Mutations in a minibinder designed against hydroxyacylglutathione hydrolase

The target is hydroxyacylglutathione hydrolase, with the sequence: MSITVYQFPCLSDNYGYLVRDDATGLAACIDTPDAKVILGELDKLGWKLALILNTHWHADHAGGNEEIKAATGCEVVGPAEVERLSPVDRKVSGGDTVTLGETTFQVIESGGHTLQHVAFYSAPDHTAFVGDTLFALGCGRMFEGTAPQFWDSLQRLAALPDDTRVYCAHEYTASNARFALSVDPDPAVKARTDEIFDKRSRDEWTVPSTIGIEKATNPFLRAPVLRPGLAPHEAFAAIRTAKDNFKG

The starting minibinder has the sequence: MIDVDGEDFEFIAYALQAGDPDDKQEAADLLYDFMRSIGYEDLPPRDPSKITPEAFEEYEEVWREYRRR

All structures and effects on binding described here come from computation, and none has been measured.

Design 1 changes the binder's E to D at position 10, M to L at position 35 and W to F at position 63. By the model, it is less likely to bind than the start. E10, in helix 1, hydrogen bonds to target H113 and Y172 and rests on F143; W63 lies against target S12, and M35 has no stable contact. The variant cannot be placed reliably. The shorter aspartate may fall short of its partners, but no single mutation can be blamed.

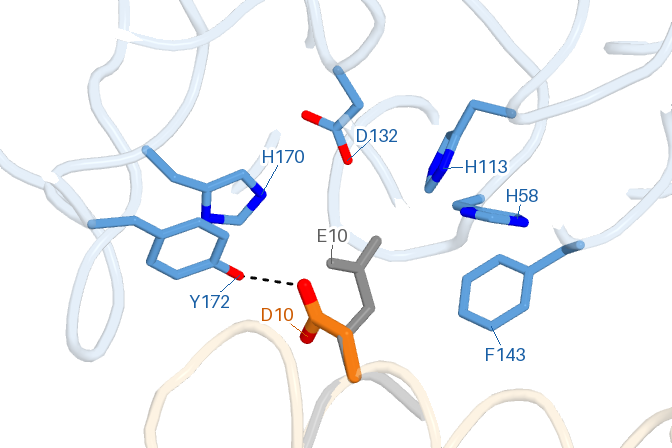
E to D at position 10, with the old side chain gray, the new one orange and target residues, including H113, D132 and Y172, blue. These views use one predicted model apiece and draw its polar contacts as dashes; some don't hold up in repeat predictions, and the text doesn't count them.

Design 2 carries only W to Y at position 63, in helix 3, and its modelled chance of binding is essentially unchanged. Tyrosine merely grazes target S12, and binder R64 loses its hydrogen bond to that serine, so these contacts appear to matter little here. The start remains the running best.

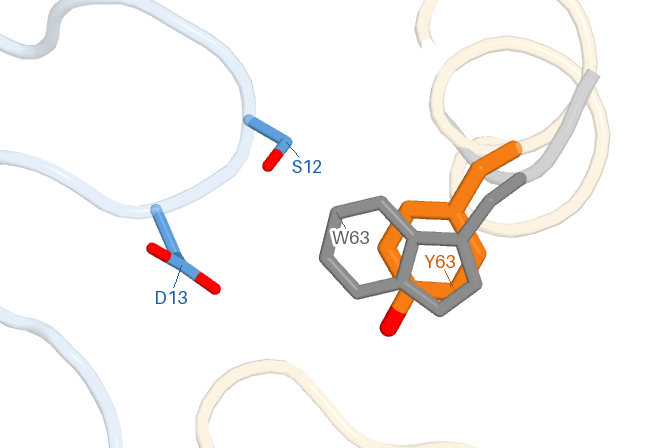
W to Y at position 63, beside target S12 and D13.

Design 3 combines I to V at position 2, E to Q at position 10 and R to H at position 64. The model finds it more likely to bind, and all three mutations are carried forward. E10 sits close to the like charge of target D132; neutral glutamine plausibly relieves that repulsion, although it only brushes the surrounding residues. H64 hydrogen bonds to target S12 as arginine does, but leans on S12 in place of L11. Position 2 makes no lasting contact, and binder E7 and W63 lose their packing on target Y172 and S12, respectively. The individual contributions are unresolved.

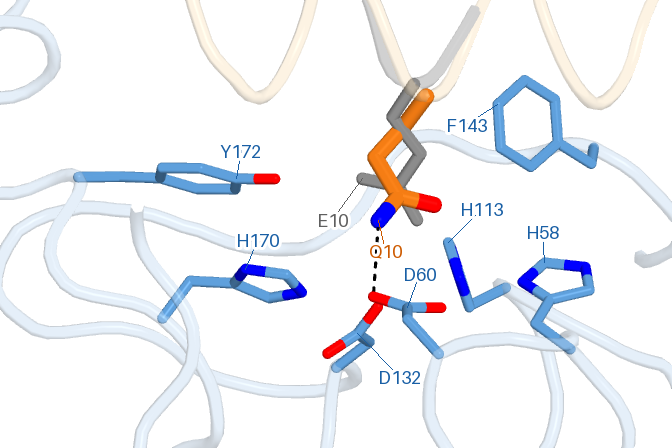
E to Q at position 10, among target D60, D132, F143, H170 and Y172.

With Y to Q at position 14, design 4 is predicted to be much less likely to bind than the running best. The tyrosine, in helix 1, nestles against target W57, H58, F143 and E144. Glutamine gains a hydrogen bond to H58 but gives up W57 and E144, which suggests that a flexible amide cannot replace a flat ring on this largely aromatic surface.

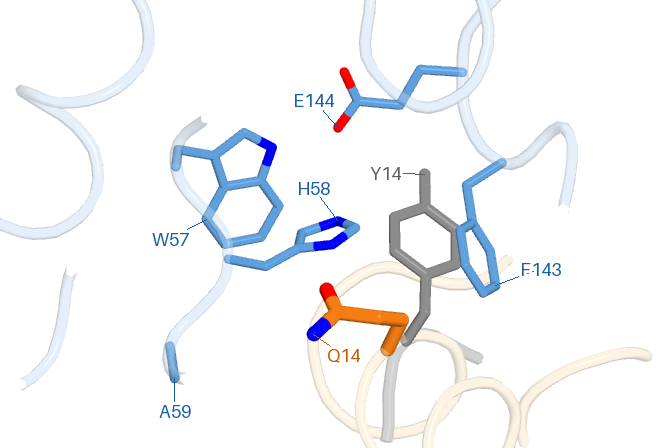
Y to Q at position 14, with target W57, H58, F143 and E144.

Design 5 introduces Q to Y at position 10, Q to L at position 17 and W to Y at position 63. Binding becomes far less likely, by the model. Q17 originally rests on target W57, but the new contacts are unknown because no dependable arrangement emerges. Since Y63 is tolerated in design 2, suspicion falls on the other mutations, perhaps on a bulky tyrosine crowding the site near target D132.

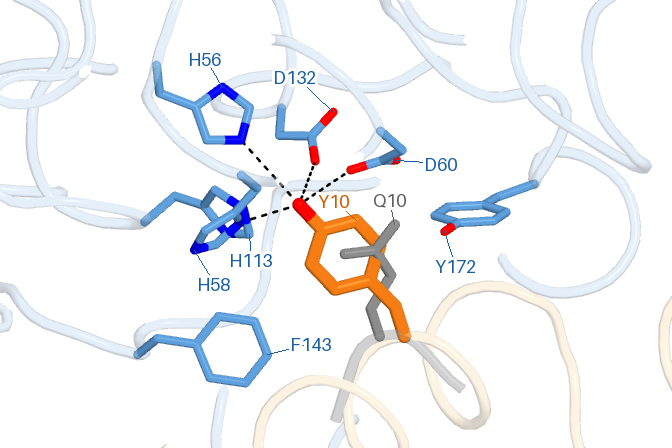
Q to Y at position 10, near target H58, H113, D132 and Y172.

Design 6 changes E to W at position 7 and is computed to be far less likely to bind. E7, in helix 1, forms salt bridges with target R141, R240 and K243. Tryptophan brings bulk and no charge to this basic cluster, a probable reason that the binder finds no convincing position.

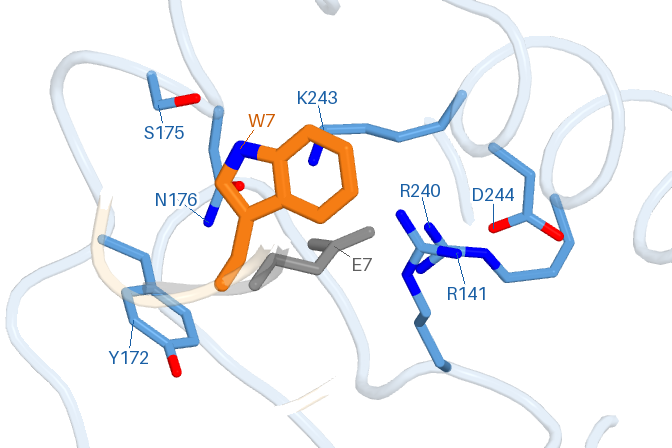
E to W at position 7, laid onto the earlier design's pose, with target R141, R240 and K243.

In design 7, H to F at position 64 makes binding much less likely in the model. Phenylalanine still lies against target S12 but cannot form the hydrogen bond that histidine makes with it. A ring alone therefore seems insufficient beside this target loop.

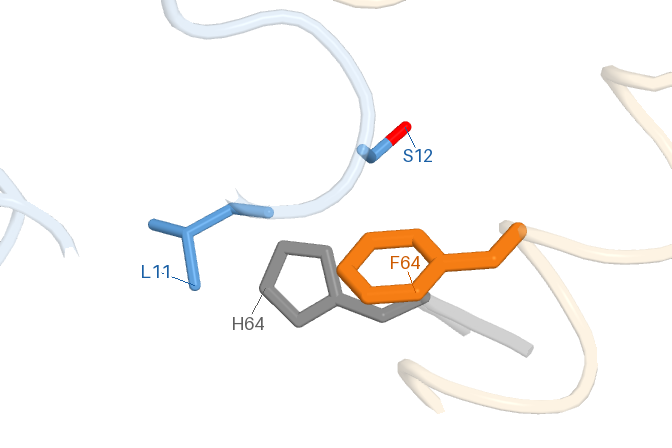
H to F at position 64, next to target L11 and S12.

Design 8 has D to N at position 8, F to V at position 11 and R to M at position 68. The model rates it far less likely to bind. In the running best, D8 pairs with the charge of target R141, F11 covers target R141 and F143, and R68 skims target L11 and S12. The variant's placement is uncertain. Losing an acid and a broad hydrophobic face near R141 could both contribute.

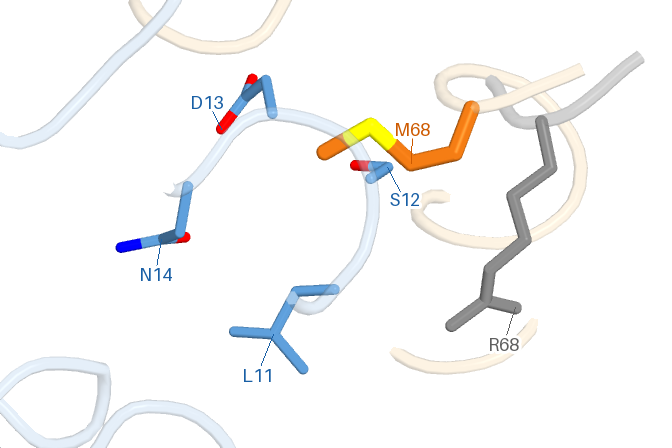
R to M at position 68, overlaid on the earlier design's pose, with target L11, S12 and D13.

Design 9, with Q to D at position 10, W to F at position 63 and H to R at position 64, is much less likely to bind according to the model. It yields no trustworthy complex, so the fate of the hydrogen bond from position 64 to target S12 is unknown. Aspartate would return a negative charge to the vicinity of target D132. However, D10 and F63 also occur together in design 1, and their effects cannot be separated.

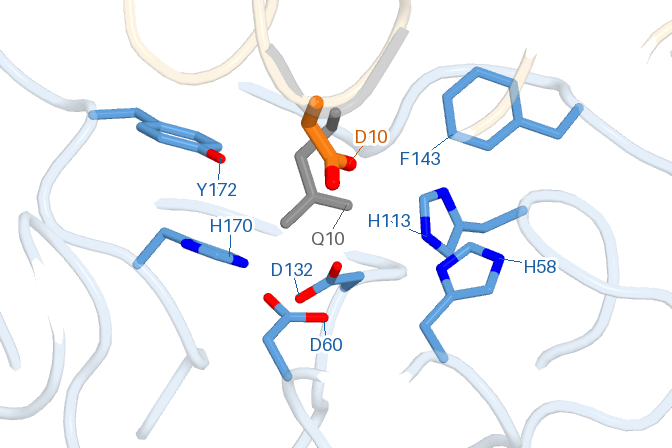
Q to D at position 10, with target D60, H113, D132 and H170.

Design 10 changes E to R at position 7, leaving the binder far less likely to bind, by the model. No reliable binding mode is found. The reversal would replace the salt bridges to target R141, R240 and K243 with repulsion, which the nearby acidic target D244 apparently cannot offset.

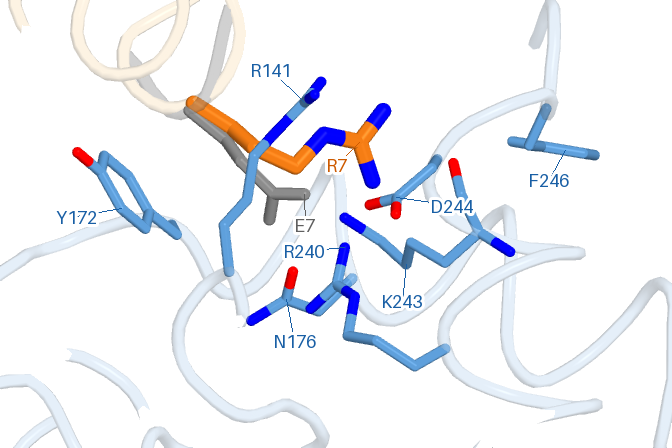
E to R at position 7, set on the earlier design's pose, with target R141, R240, K243 and D244.

Design 11 brings together E to Q at position 7, Y to F at position 14 and R to Q at position 67. Its predicted likelihood of binding drops sharply, and its contacts cannot be assigned. Phenylalanine retains a ring at position 14, and R67 has only a glancing contact with target S12 to lose. Neutralizing E7 is thus a reasonable suspect, since glutamine has a similar shape but forms no salt bridges; that mutation is not tested alone.

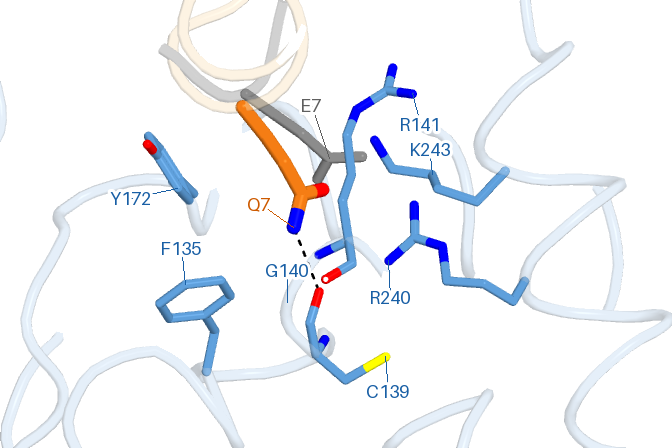
E to Q at position 7, near target R141, Y172, R240 and K243.

Design 12 changes Y to H at position 14. It is more likely to bind, by the model, and becomes the running best. Histidine preserves the packing against target W57, F143 and E144 while adding a hydrogen bond to target H58. Glutamine bonds to H58 too, in design 4, so the advantage seems to lie in offering a ring and a polar group together. The gain comes even though binder E7 loses its salt bridge to target R141.

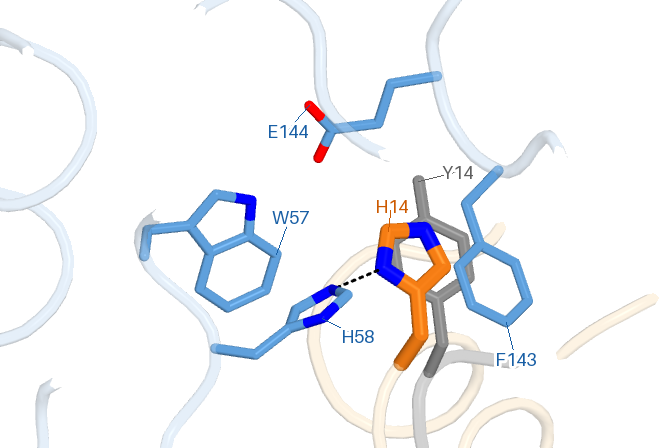
Y to H at position 14, among target W57, H58, F143 and E144.

Design 13 makes the mutations G to V at position 6, Q to T at position 10 and H to M at position 14. The model judges binding far less likely and settles on no clear complex. In the running best, the G6 backbone hydrogen bonds to target Y172, and Q10 now does so to target D132, H170 and Y172. Valine may obstruct the close backbone approach, threonine may be too short, and methionine lacks the ring and polar nitrogens of H14. Any of these could matter.

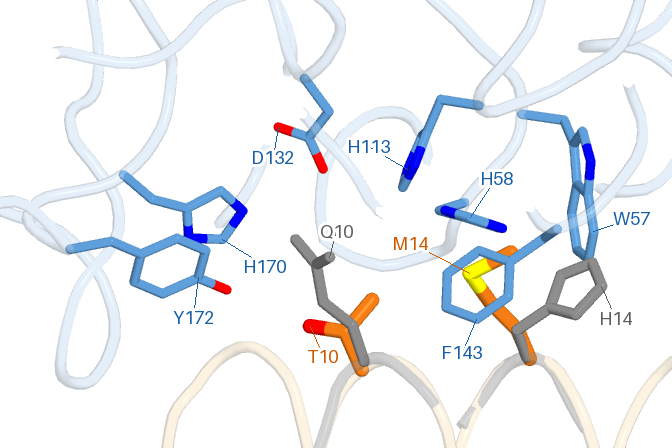
Q to T at position 10 and H to M at position 14, laid onto the earlier design's pose, with target W57, H58, D132 and Y172.

For design 14, E to F at position 7, the prediction is a much lower chance of binding. The remaining salt bridges from E7 to target R240 and K243 can no longer form, and the binder is not placed with any certainty. As with tryptophan, an aromatic side chain appears to be no substitute for the acid.

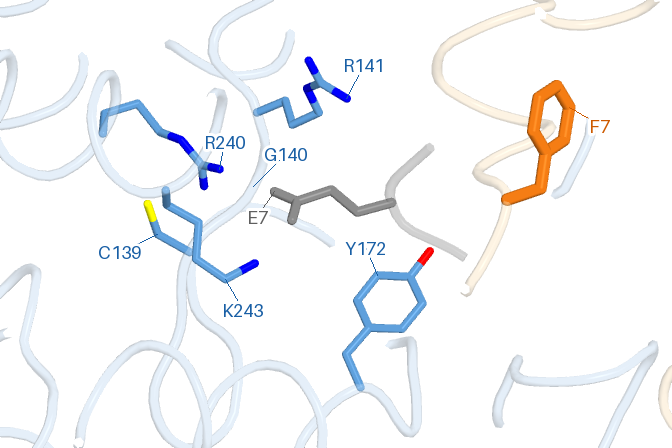
E to F at position 7, superimposed on the earlier design's pose, with target R141, R240 and K243.

Design 15 changes Q to A at position 17, E to R at position 57 and E to A at position 60. By the model it is more likely to bind, and all three mutations enter the running best. A17 rests on target W57 as glutamine does, while positions 57 and 60, in helix 3, have no persistent target contact before or after. Binder R68 gains a hydrogen bond to the backbone of target L11. A small adjustment of helix 3 or the reduced negative charge might help, but the contacts single out no mutation.

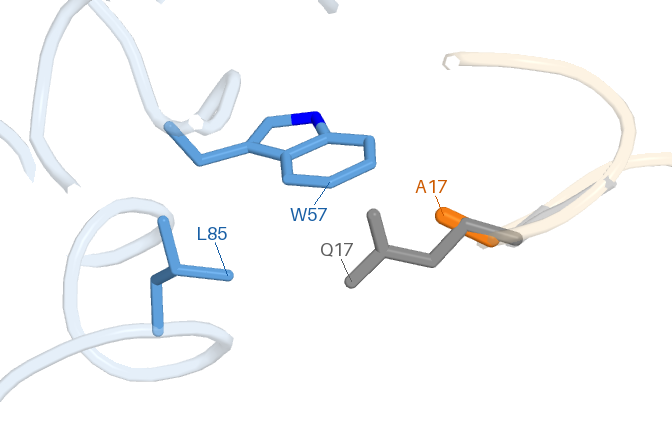
Q to A at position 17, beside target W57 and L85.

Design 16 carries D to E at position 23, K to E at position 50 and V to A at position 62, and is modelled as far less likely to bind. None of these positions engages the target steadily, so the effect is presumably indirect. Binder H64 loses its packing on target L11, and R68 lets go of target L11 and S12. Meanwhile, binder D5 gains a hydrogen bond to target S175, and E7 and D8 gain salt bridges to target R141. These additions may fail to compensate for a loosened helix 3, though the contacts do not fully explain so large a decline.

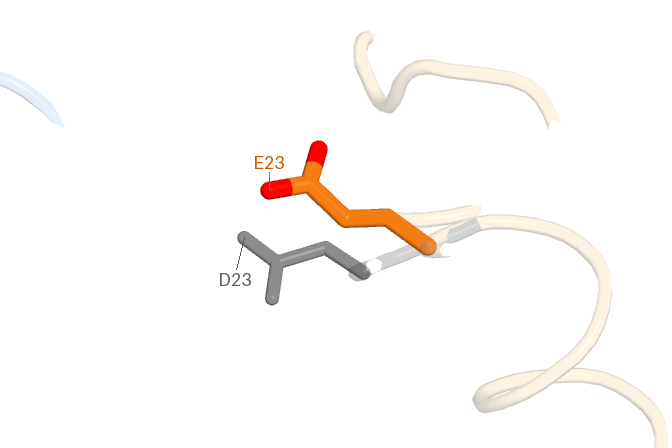
D to E at position 23, with no target residue near enough to be drawn.

Design 17 introduces D to E at position 5, A to I at position 17 and A to S at position 18. The model considers it less likely to bind than the running best. Whereas D5 hardly reaches target S175, E5 hydrogen bonds to it and forms a salt bridge with target R178. I17 stays against target W57, while S18 trades alanine's packing on W57 for a hydrogen bond to target R84. The new polar contacts, made from binder loops, may be worth little in competition with water.

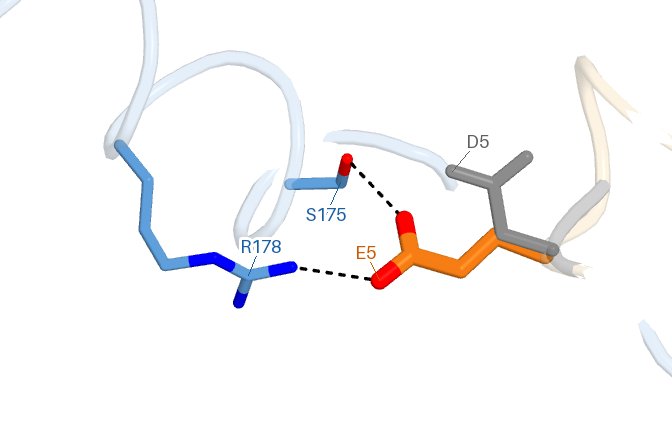
D to E at position 5, with target S175 and R178.

Design 18 combines E to W at position 7, H to I at position 64 and R to K at position 67. Binding is far less likely, by the model, and no credible complex results. W7 alone causes a large decline in design 6. Isoleucine also lacks the polar side chain that H64 offers target S12, whereas R67 has only a faint contact with that serine at stake.

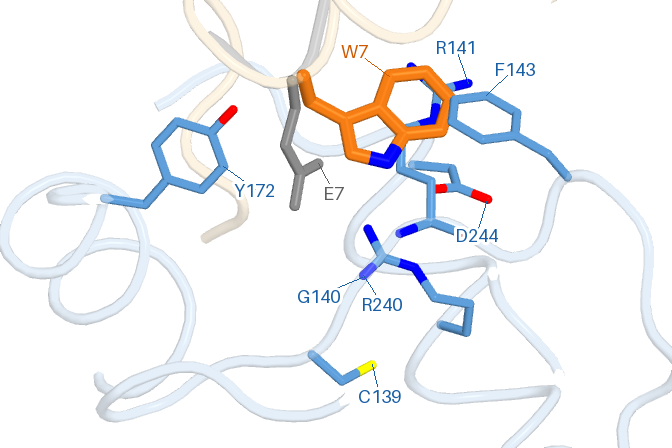
E to W at position 7, placed on the earlier design's pose, with target R141, Y172, R240 and D244.

The overall best is design 15, which the model places confidently and finds far more likely to bind than the start. It retains V2, Q10 and H64 from design 3 and H14 from design 12, and adds A17, R57 and A60.

Its sequence is: MVDVDGEDFQFIAHALAAGDPDDKQEAADLLYDFMRSIGYEDLPPRDPSKITPEAFREYAEVWHEYRRR

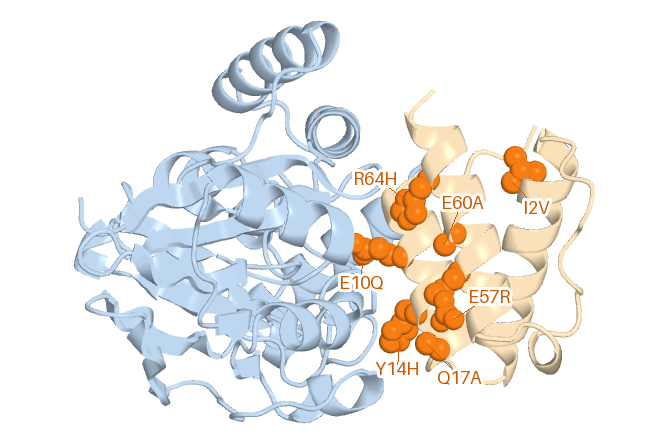
The whole final complex, with the target pale blue, the binder pale orange and side chains that differ from the start as orange spheres.

The predictions favor an interface carried mainly by binder helix 1. They prefer glutamate at position 7, facing target R240 and K243, and a ring that can hydrogen bond at position 14, where histidine meets target H58, F143 and E144. At position 10, neutral glutamine appears to suit target D132, H170 and Y172, although it is never tested in isolation. Binder G6 offers its backbone to target Y172, F11 lays a hydrophobic face on target R141 and F143, and alanines at positions 17 and 18 suffice against target W57. In helix 3, the favored arrangement has H64 and R68 hydrogen bonding to the target loop at L11 and S12.

The predictions disfavor replacing E7 with an uncharged or basic residue, removing the ring at position 14, and making position 64 nonpolar. With less certainty, they also argue against acidic, short or bulky side chains at position 10. Extra polar contacts do not by themselves improve predicted binding, and mutations away from the interface cannot be assumed harmless.